# Fitting a nanobody to a DUF1573 surface

How does a binder grip a run of beta strands where oily side chains lie among charged ones? It has to shield the nonpolar patches from water while finding a partner for each polar group it buries. That is the problem posed by our target, a DUF1573 domain-containing protein from Guyparkeria.

The target sequence: MLTLPQTASAAPADREATFKAEVSALSPDELPLQQGMAHGNVAQGDALSVMVISSRVDATRLRIHAGLFFTSVVAGCACTNDPTPMNDEPEYVEVEFEIDRRDGAARVRLLETDG

The starting nanobody: EVQLVESGGGVVQPGGSLRLSCAASGFVESFNKLYWYRQAAGIERELIASIDRDQSVLYVDSVKGRFTISRDNSENTMYLQMNSLRAEDTGLYYCAAFYYYLTGTGSPLNYWGQGTLVTVSS

Nothing here is measured at the bench: structures and binding effects alike are a model's predictions. Numbering runs sequentially along each chain and follows no antibody scheme. Mutations are always in the nanobody, and each variant is built on and compared with the best design so far, the baseline.

## The CDR loops

The model cannot place the starting nanobody on the target with confidence, so we have no contacts for its residues. We begin with S56R in CDR2, plus Y101G and P108G in CDR3. The modelled interaction gets weaker. Two new glycines may loosen the loop, but there is no reliable structure to check.

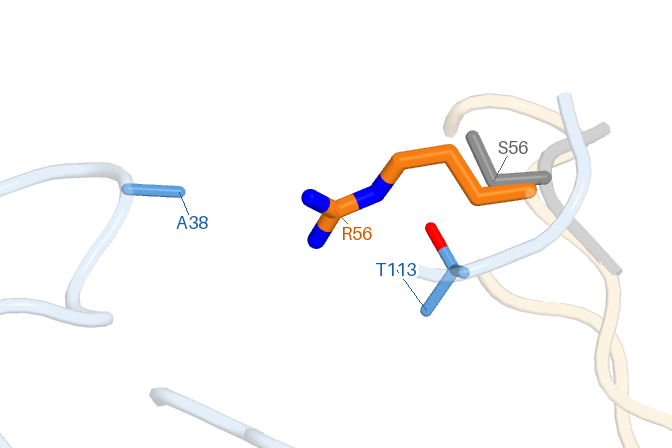
S56R near target A38 and T113, with the old side chain gray, the new one orange and target residues blue. Throughout, dashed lines are the polar contacts of just the one model drawn; only those that persist from model to model count as bonds in the text.

Next, Y35H puts a smaller, more polar ring in CDR1, and Y101F removes a hydroxyl from CDR3. This variant is less likely to bind, by the model, and its placement remains uncertain.

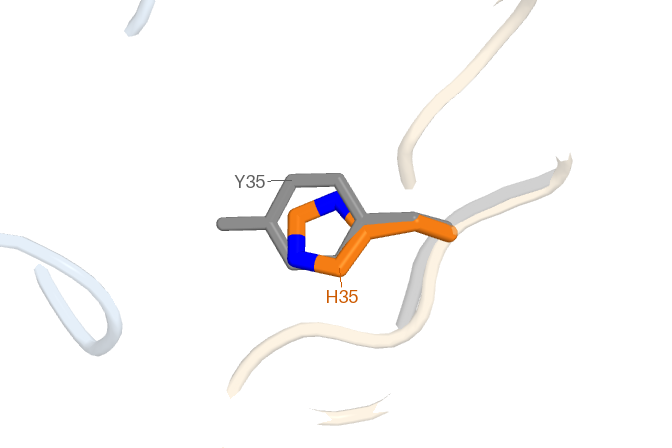
Y35H, with no target residue close enough to draw.

V57T adds a hydroxyl to CDR2, while T103D adds a negative charge to CDR3. The result is a weaker modelled interaction, with no dependable contacts to explain it.

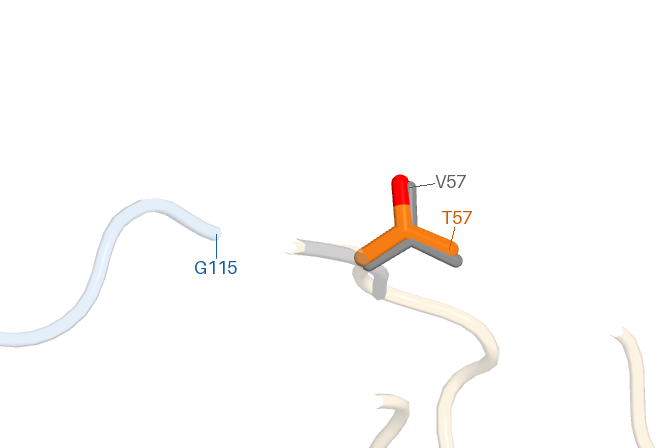
V57T beside target G115.

Now take one mutation in each loop: Y35A, Q55N and Y101F. Binding becomes less likely, by the model. All three remove atoms, but we cannot tell which loss matters.

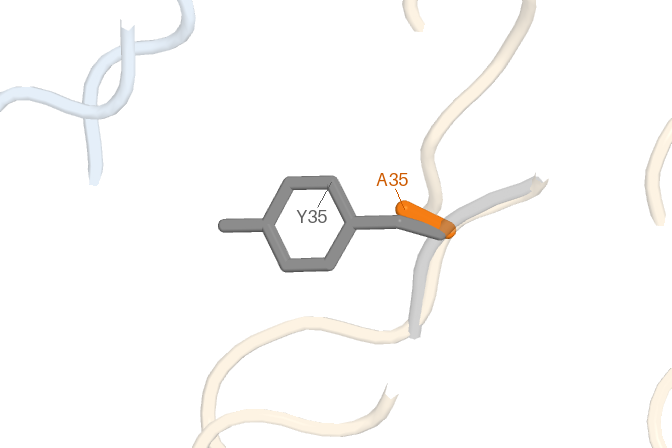
Y35A, with no target residue within drawing range.

L58Y brings a ring to CDR2, as Y99G and Y100F remove a side chain and a hydroxyl from CDR3. The predicted interaction weakens, and no clear docking emerges.

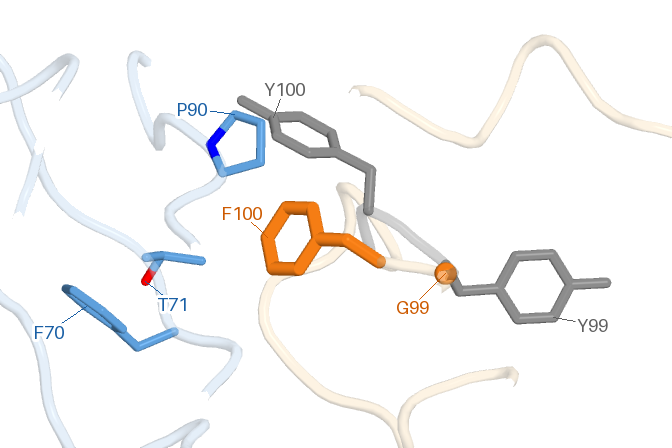
Y100F and Y99G with target F70, T71 and P90.

What about Q55G and S56R, a flexible residue beside a positive one, together with Y101S? The model makes this variant less likely to bind, again without a trustworthy geometry.

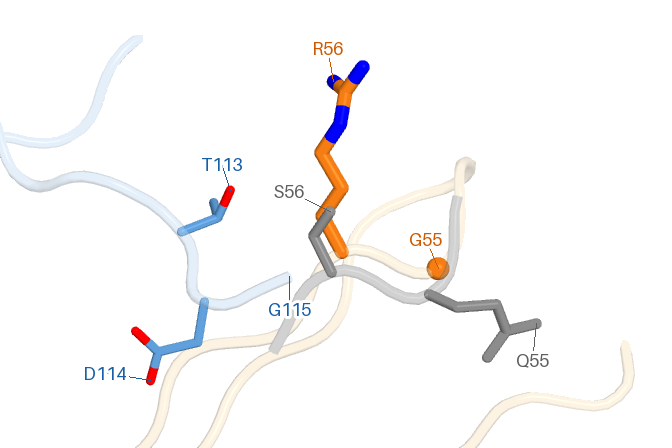
S56R and Q55G with target T113, D114 and G115.

K33Y trades a CDR1 charge for an aromatic ring and comes with V57T. The computed interaction gets weaker, for no reason we can see. The starting sequence is still our baseline.

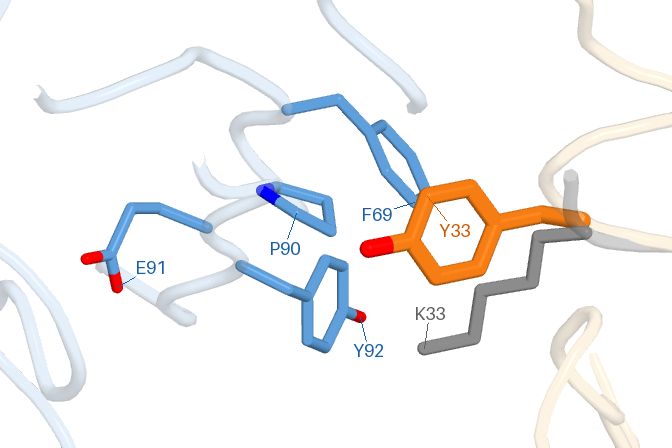
K33Y with target F69, P90, E91 and Y92.

## CDR3 and the strand face

In CDR3, F98L exchanges a ring for a branched chain, and G106F places a ring where there is no side chain. The modelled interaction gets stronger, and both mutations enter the baseline. We now have a credible complex, in which L98 rests against target M51, F69 and Y92, while F106 grazes target F69. Leucine plausibly fits this hydrophobic patch better than a rigid ring does, though the two mutations are not tested apart.

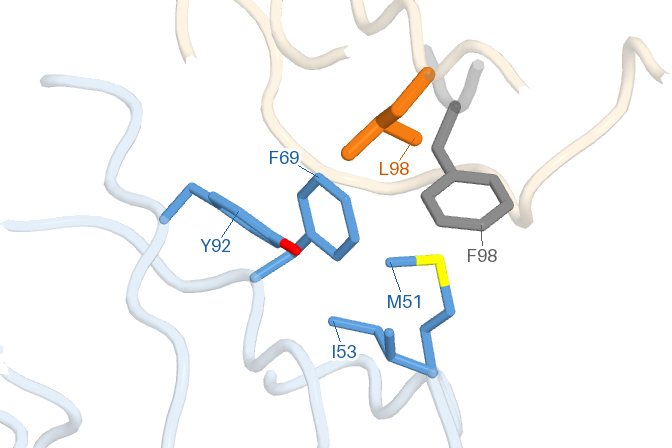
F98L among target M51, I53, F69 and Y92.

## Around the strands and the C-terminal tail

In CDR2, S56 lies against target T113, and L58 brushes target L111, E112 and D114. With S56R and L58Y, the variant is far less likely to bind, by the model. Its placement becomes uncertain, perhaps because the larger side chains crowd the target's tail.

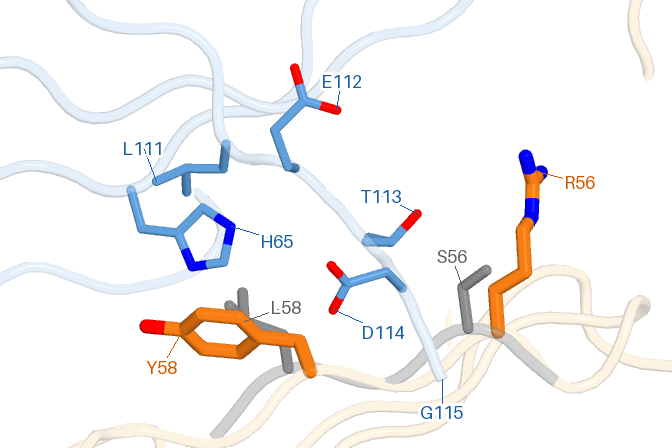
S56R and L58Y with target H65 and L111 through G115.

Y35I replaces a tyrosine that leans on target I53 and hydrogen-bonds to target E94. Alongside it, T103H changes a residue that skims target P90. The modelled interaction weakens, and the complex is no longer well defined. Isoleucine cannot donate a hydrogen bond to that carboxylate, which may be part of the cost.

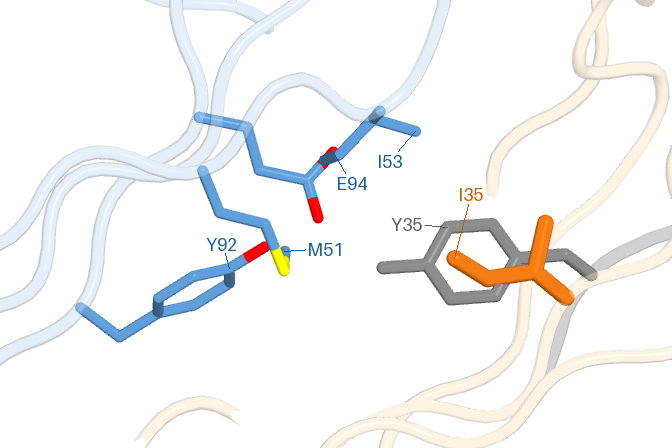
Y35I with target M51, I53, Y92 and E94.

G104N and F106L alter CDR3 residues that lightly touch target P90 and F69, respectively. Predicted binding is about unchanged, so we keep the baseline. Neither new residue holds a steady contact, while in the framework Y37 gains a hydrogen bond to target H65 and E46 a salt bridge to target R56. Either the lost contacts matter little, or these gains may offset them.

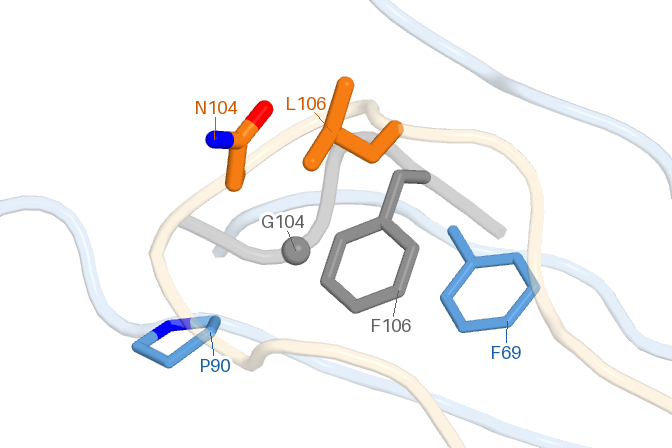
F106L and G104N with target F69 and P90.

Now combine Y35I, L98V and T105L. Y35 engages target I53 and E94, L98 covers target M51, F69 and Y92, and T105 has no regular partner. The modelled interaction becomes much weaker, with no reliable docking. A likely reading is that the hydrogen bond disappears just as the shorter valine withdraws from the hydrophobic patch.

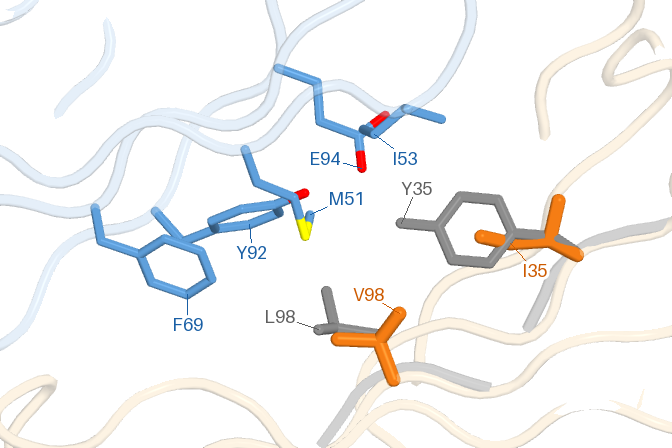
Y35I and L98V with target M51, I53, F69, Y92 and E94.

The next variant carries V57T, T105P and P108A. V57 makes a backbone-to-backbone hydrogen bond with target D114, T105 has no lasting contact, and P108 just reaches target M51. By the model, binding is more likely, and all three are carried forward.

T57 keeps the backbone bond, P105 still has no steady partner, and A108 settles against target F69. Nearby, L102 meets target F69 and F106 meets target F70, while Y37 hydrogen-bonds to target H65. In exchange, Y35 leaves target I53, and Y59 loses its backbone bond to target D114. Moving the proline may reshape CDR3 to cover the target's aromatic rings more closely.

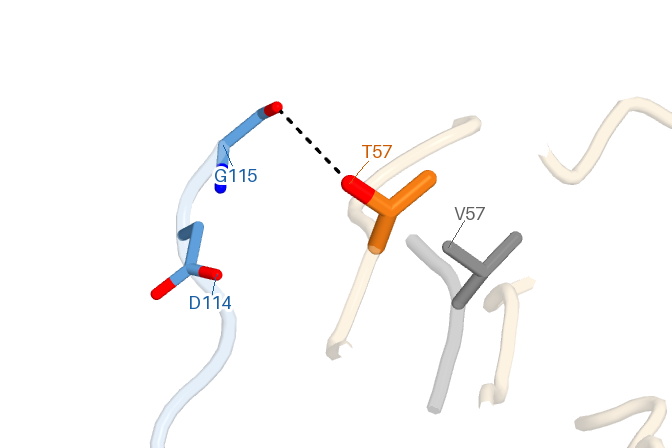
V57T with target D114 and G115.

## The aromatic patch and the acidic residues

Consider Y35A, S56G and Y100R. In this baseline, Y35 contacts target H65 and hydrogen-bonds to target E94, S56 touches target T113, and Y100 lies on target F69 and Y92. The predicted interaction weakens sharply, and the model cannot settle on an arrangement. Two side chains are cut back and a charge lands on an aromatic patch, so any of the three could contribute.

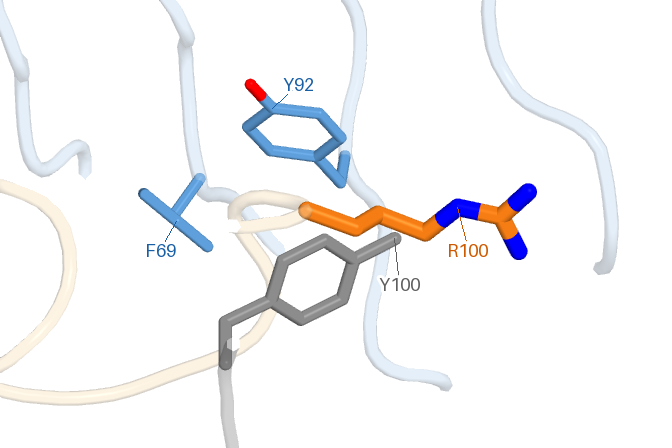
Y100R with target F69 and Y92.

Then come T57F, F106W and N110T. T57 holds target D114 through its backbone, F106 sits against target F69 and F70, and N110 grazes target I53. The modelled interaction gets far stronger, making this the baseline.

F57 now forms backbone hydrogen bonds with both target D114 and G115 and packs against them, and Y59 recovers its bond to target D114. W106 spans target F69 and P90, T110 brushes target M51, and L102 gives up target F69. The larger rings probably bury more surface at two separate places, with F57 perhaps steadying the tail, but the credit belongs to the three mutations together.

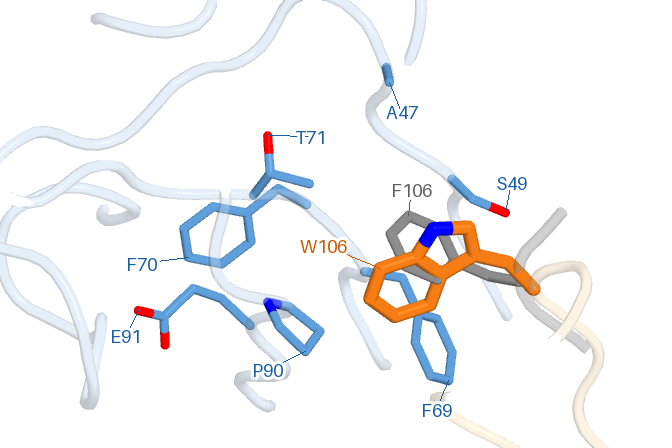
F106W with target residues including F69, F70, T71 and P90.

## CDR2 along the tail, CDR3 over the rings

F57T, L58Y and Y100F involve both regions. F57 pairs with target D114 and G115, L58 lies along target L111, E112 and T113, and Y100 covers target F69 and Y92. This variant is much less likely to bind, by the model.

T57 only skims target T113 and D114, and Y59 loses its backbone bond. Y58 hydrogen-bonds to target R109 but retains only target L111 of the old partners. F100 keeps both aromatic contacts, while W106 leaves target F69 and P105 meets target S49 and F69. The loosened hold on the tail looks like the main cost.

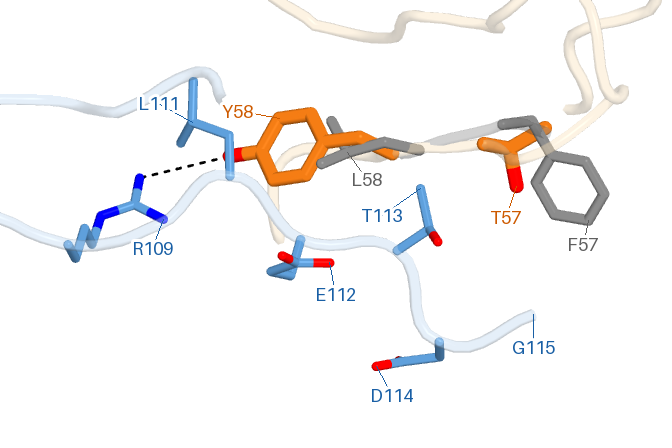
L58Y and F57T with target R109 and L111 through G115.

Now try K33R, L58Y and W106L. K33 forms a salt bridge with target E94, L58 lines the tail, and W106 bridges target F69 and P90. We get a weaker modelled interaction. R33 preserves the salt bridge, Y58 again trades tail packing for a bond to target R109, and L106 has no stable contact, although P105 reaches target S49 and F69. The new contacts apparently do not repay the lost packing.

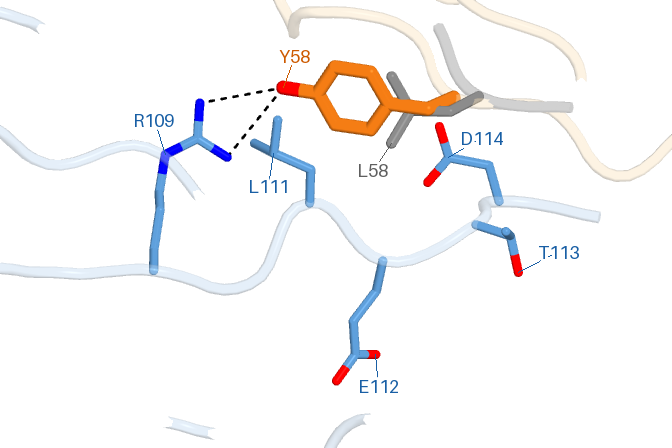
L58Y with target R109 and L111 through D114.

Y35F removes the hydroxyl from the tyrosine bonded to target E94, S56F enlarges the residue against target T113, and F57I replaces the ring on target D114 and G115. Binding is far less likely, by the model, and no dependable complex remains. A missing hydrogen bond, crowding at the tail and lost ring packing are all possible causes.

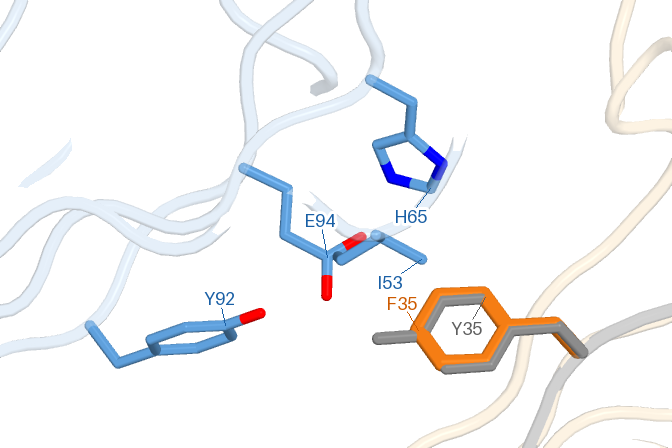
Y35F with target I53, H65, Y92 and E94.

Y100L, W106L and A108L put three leucines in CDR3. All three old residues touch target F69, with Y100 also on target Y92, W106 on target P90 and A108 on target M51. The modelled interaction gets much weaker. Yet L100 and L108 keep the same partners and L106 still meets target F69, although both it and L102 lose target P90. The contacts only partly explain so large a drop; broad rings may simply match this surface better than branched chains.

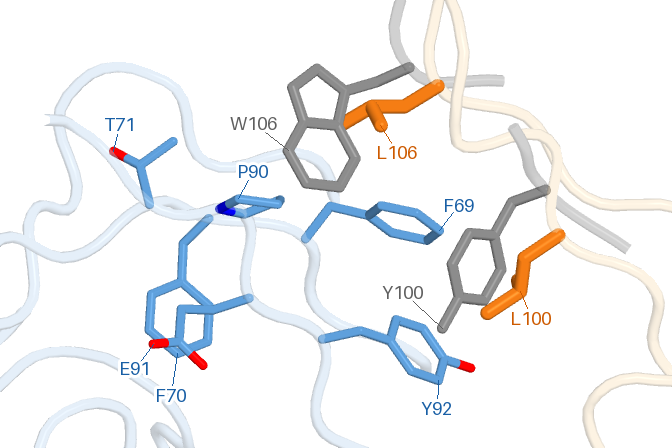
W106L and Y100L with target F69, F70, T71, P90, E91 and Y92.

## The whole interface

The best design is the baseline established by T57F, F106W and N110T. Relative to the start it carries V57F, F98L, T105P, G106W, P108A and N110T. Its interface is confidently modelled, and its predicted interaction is far stronger.

Its sequence: EVQLVESGGGVVQPGGSLRLSCAASGFVESFNKLYWYRQAAGIERELIASIDRDQSFLYVDSVKGRFTISRDNSENTMYLQMNSLRAEDTGLYYCAALYYYLTGPWSALTYWGQGTLVTVSS

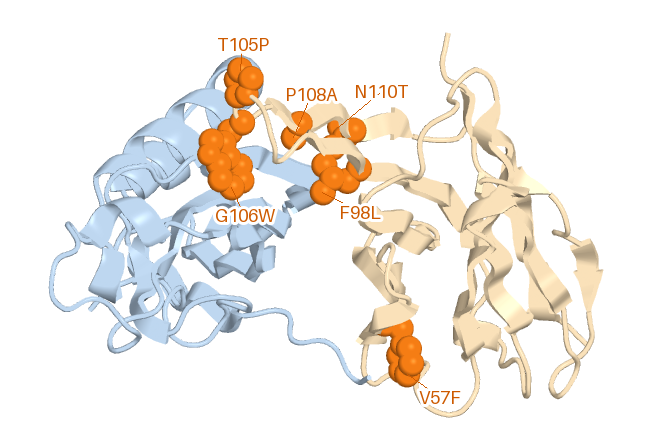
The final complex, with the target pale blue, the nanobody pale orange and side chains that differ from the start as orange spheres.

So what does this target want? Over target M51, F69, P90 and Y92, the predictions favor a hydrophobic CDR3 of mixed shapes: leucines at 98 and 102, aromatic rings at 100 and 106, and a small alanine at 108, with proline at 105. Along the target's tail, they favor a small serine at binder position 56, phenylalanine at 57 with its backbone paired to target D114 and G115, and leucine at 58.

Polar partners complete the modelled interface. Binder K33 and Y35 serve target E94, Y37 hydrogen-bonds to target S54 and H65, and binder E46 and K64 form salt bridges with target R56 and D114, respectively. Those last three binder residues lie in the framework and are never varied here.

The predictions disfavor variants that replace binder Y35, put bulk at 56 or tyrosine at 58, or swap the CDR3 rings at 100 and 106 together for leucine. Because every variant changes several residues, these preferences are inferred from combinations. Taken together, they favor covering the target's aromatic patch closely, pairing with the backbone of its tail, and keeping a partner on each charge at the interface.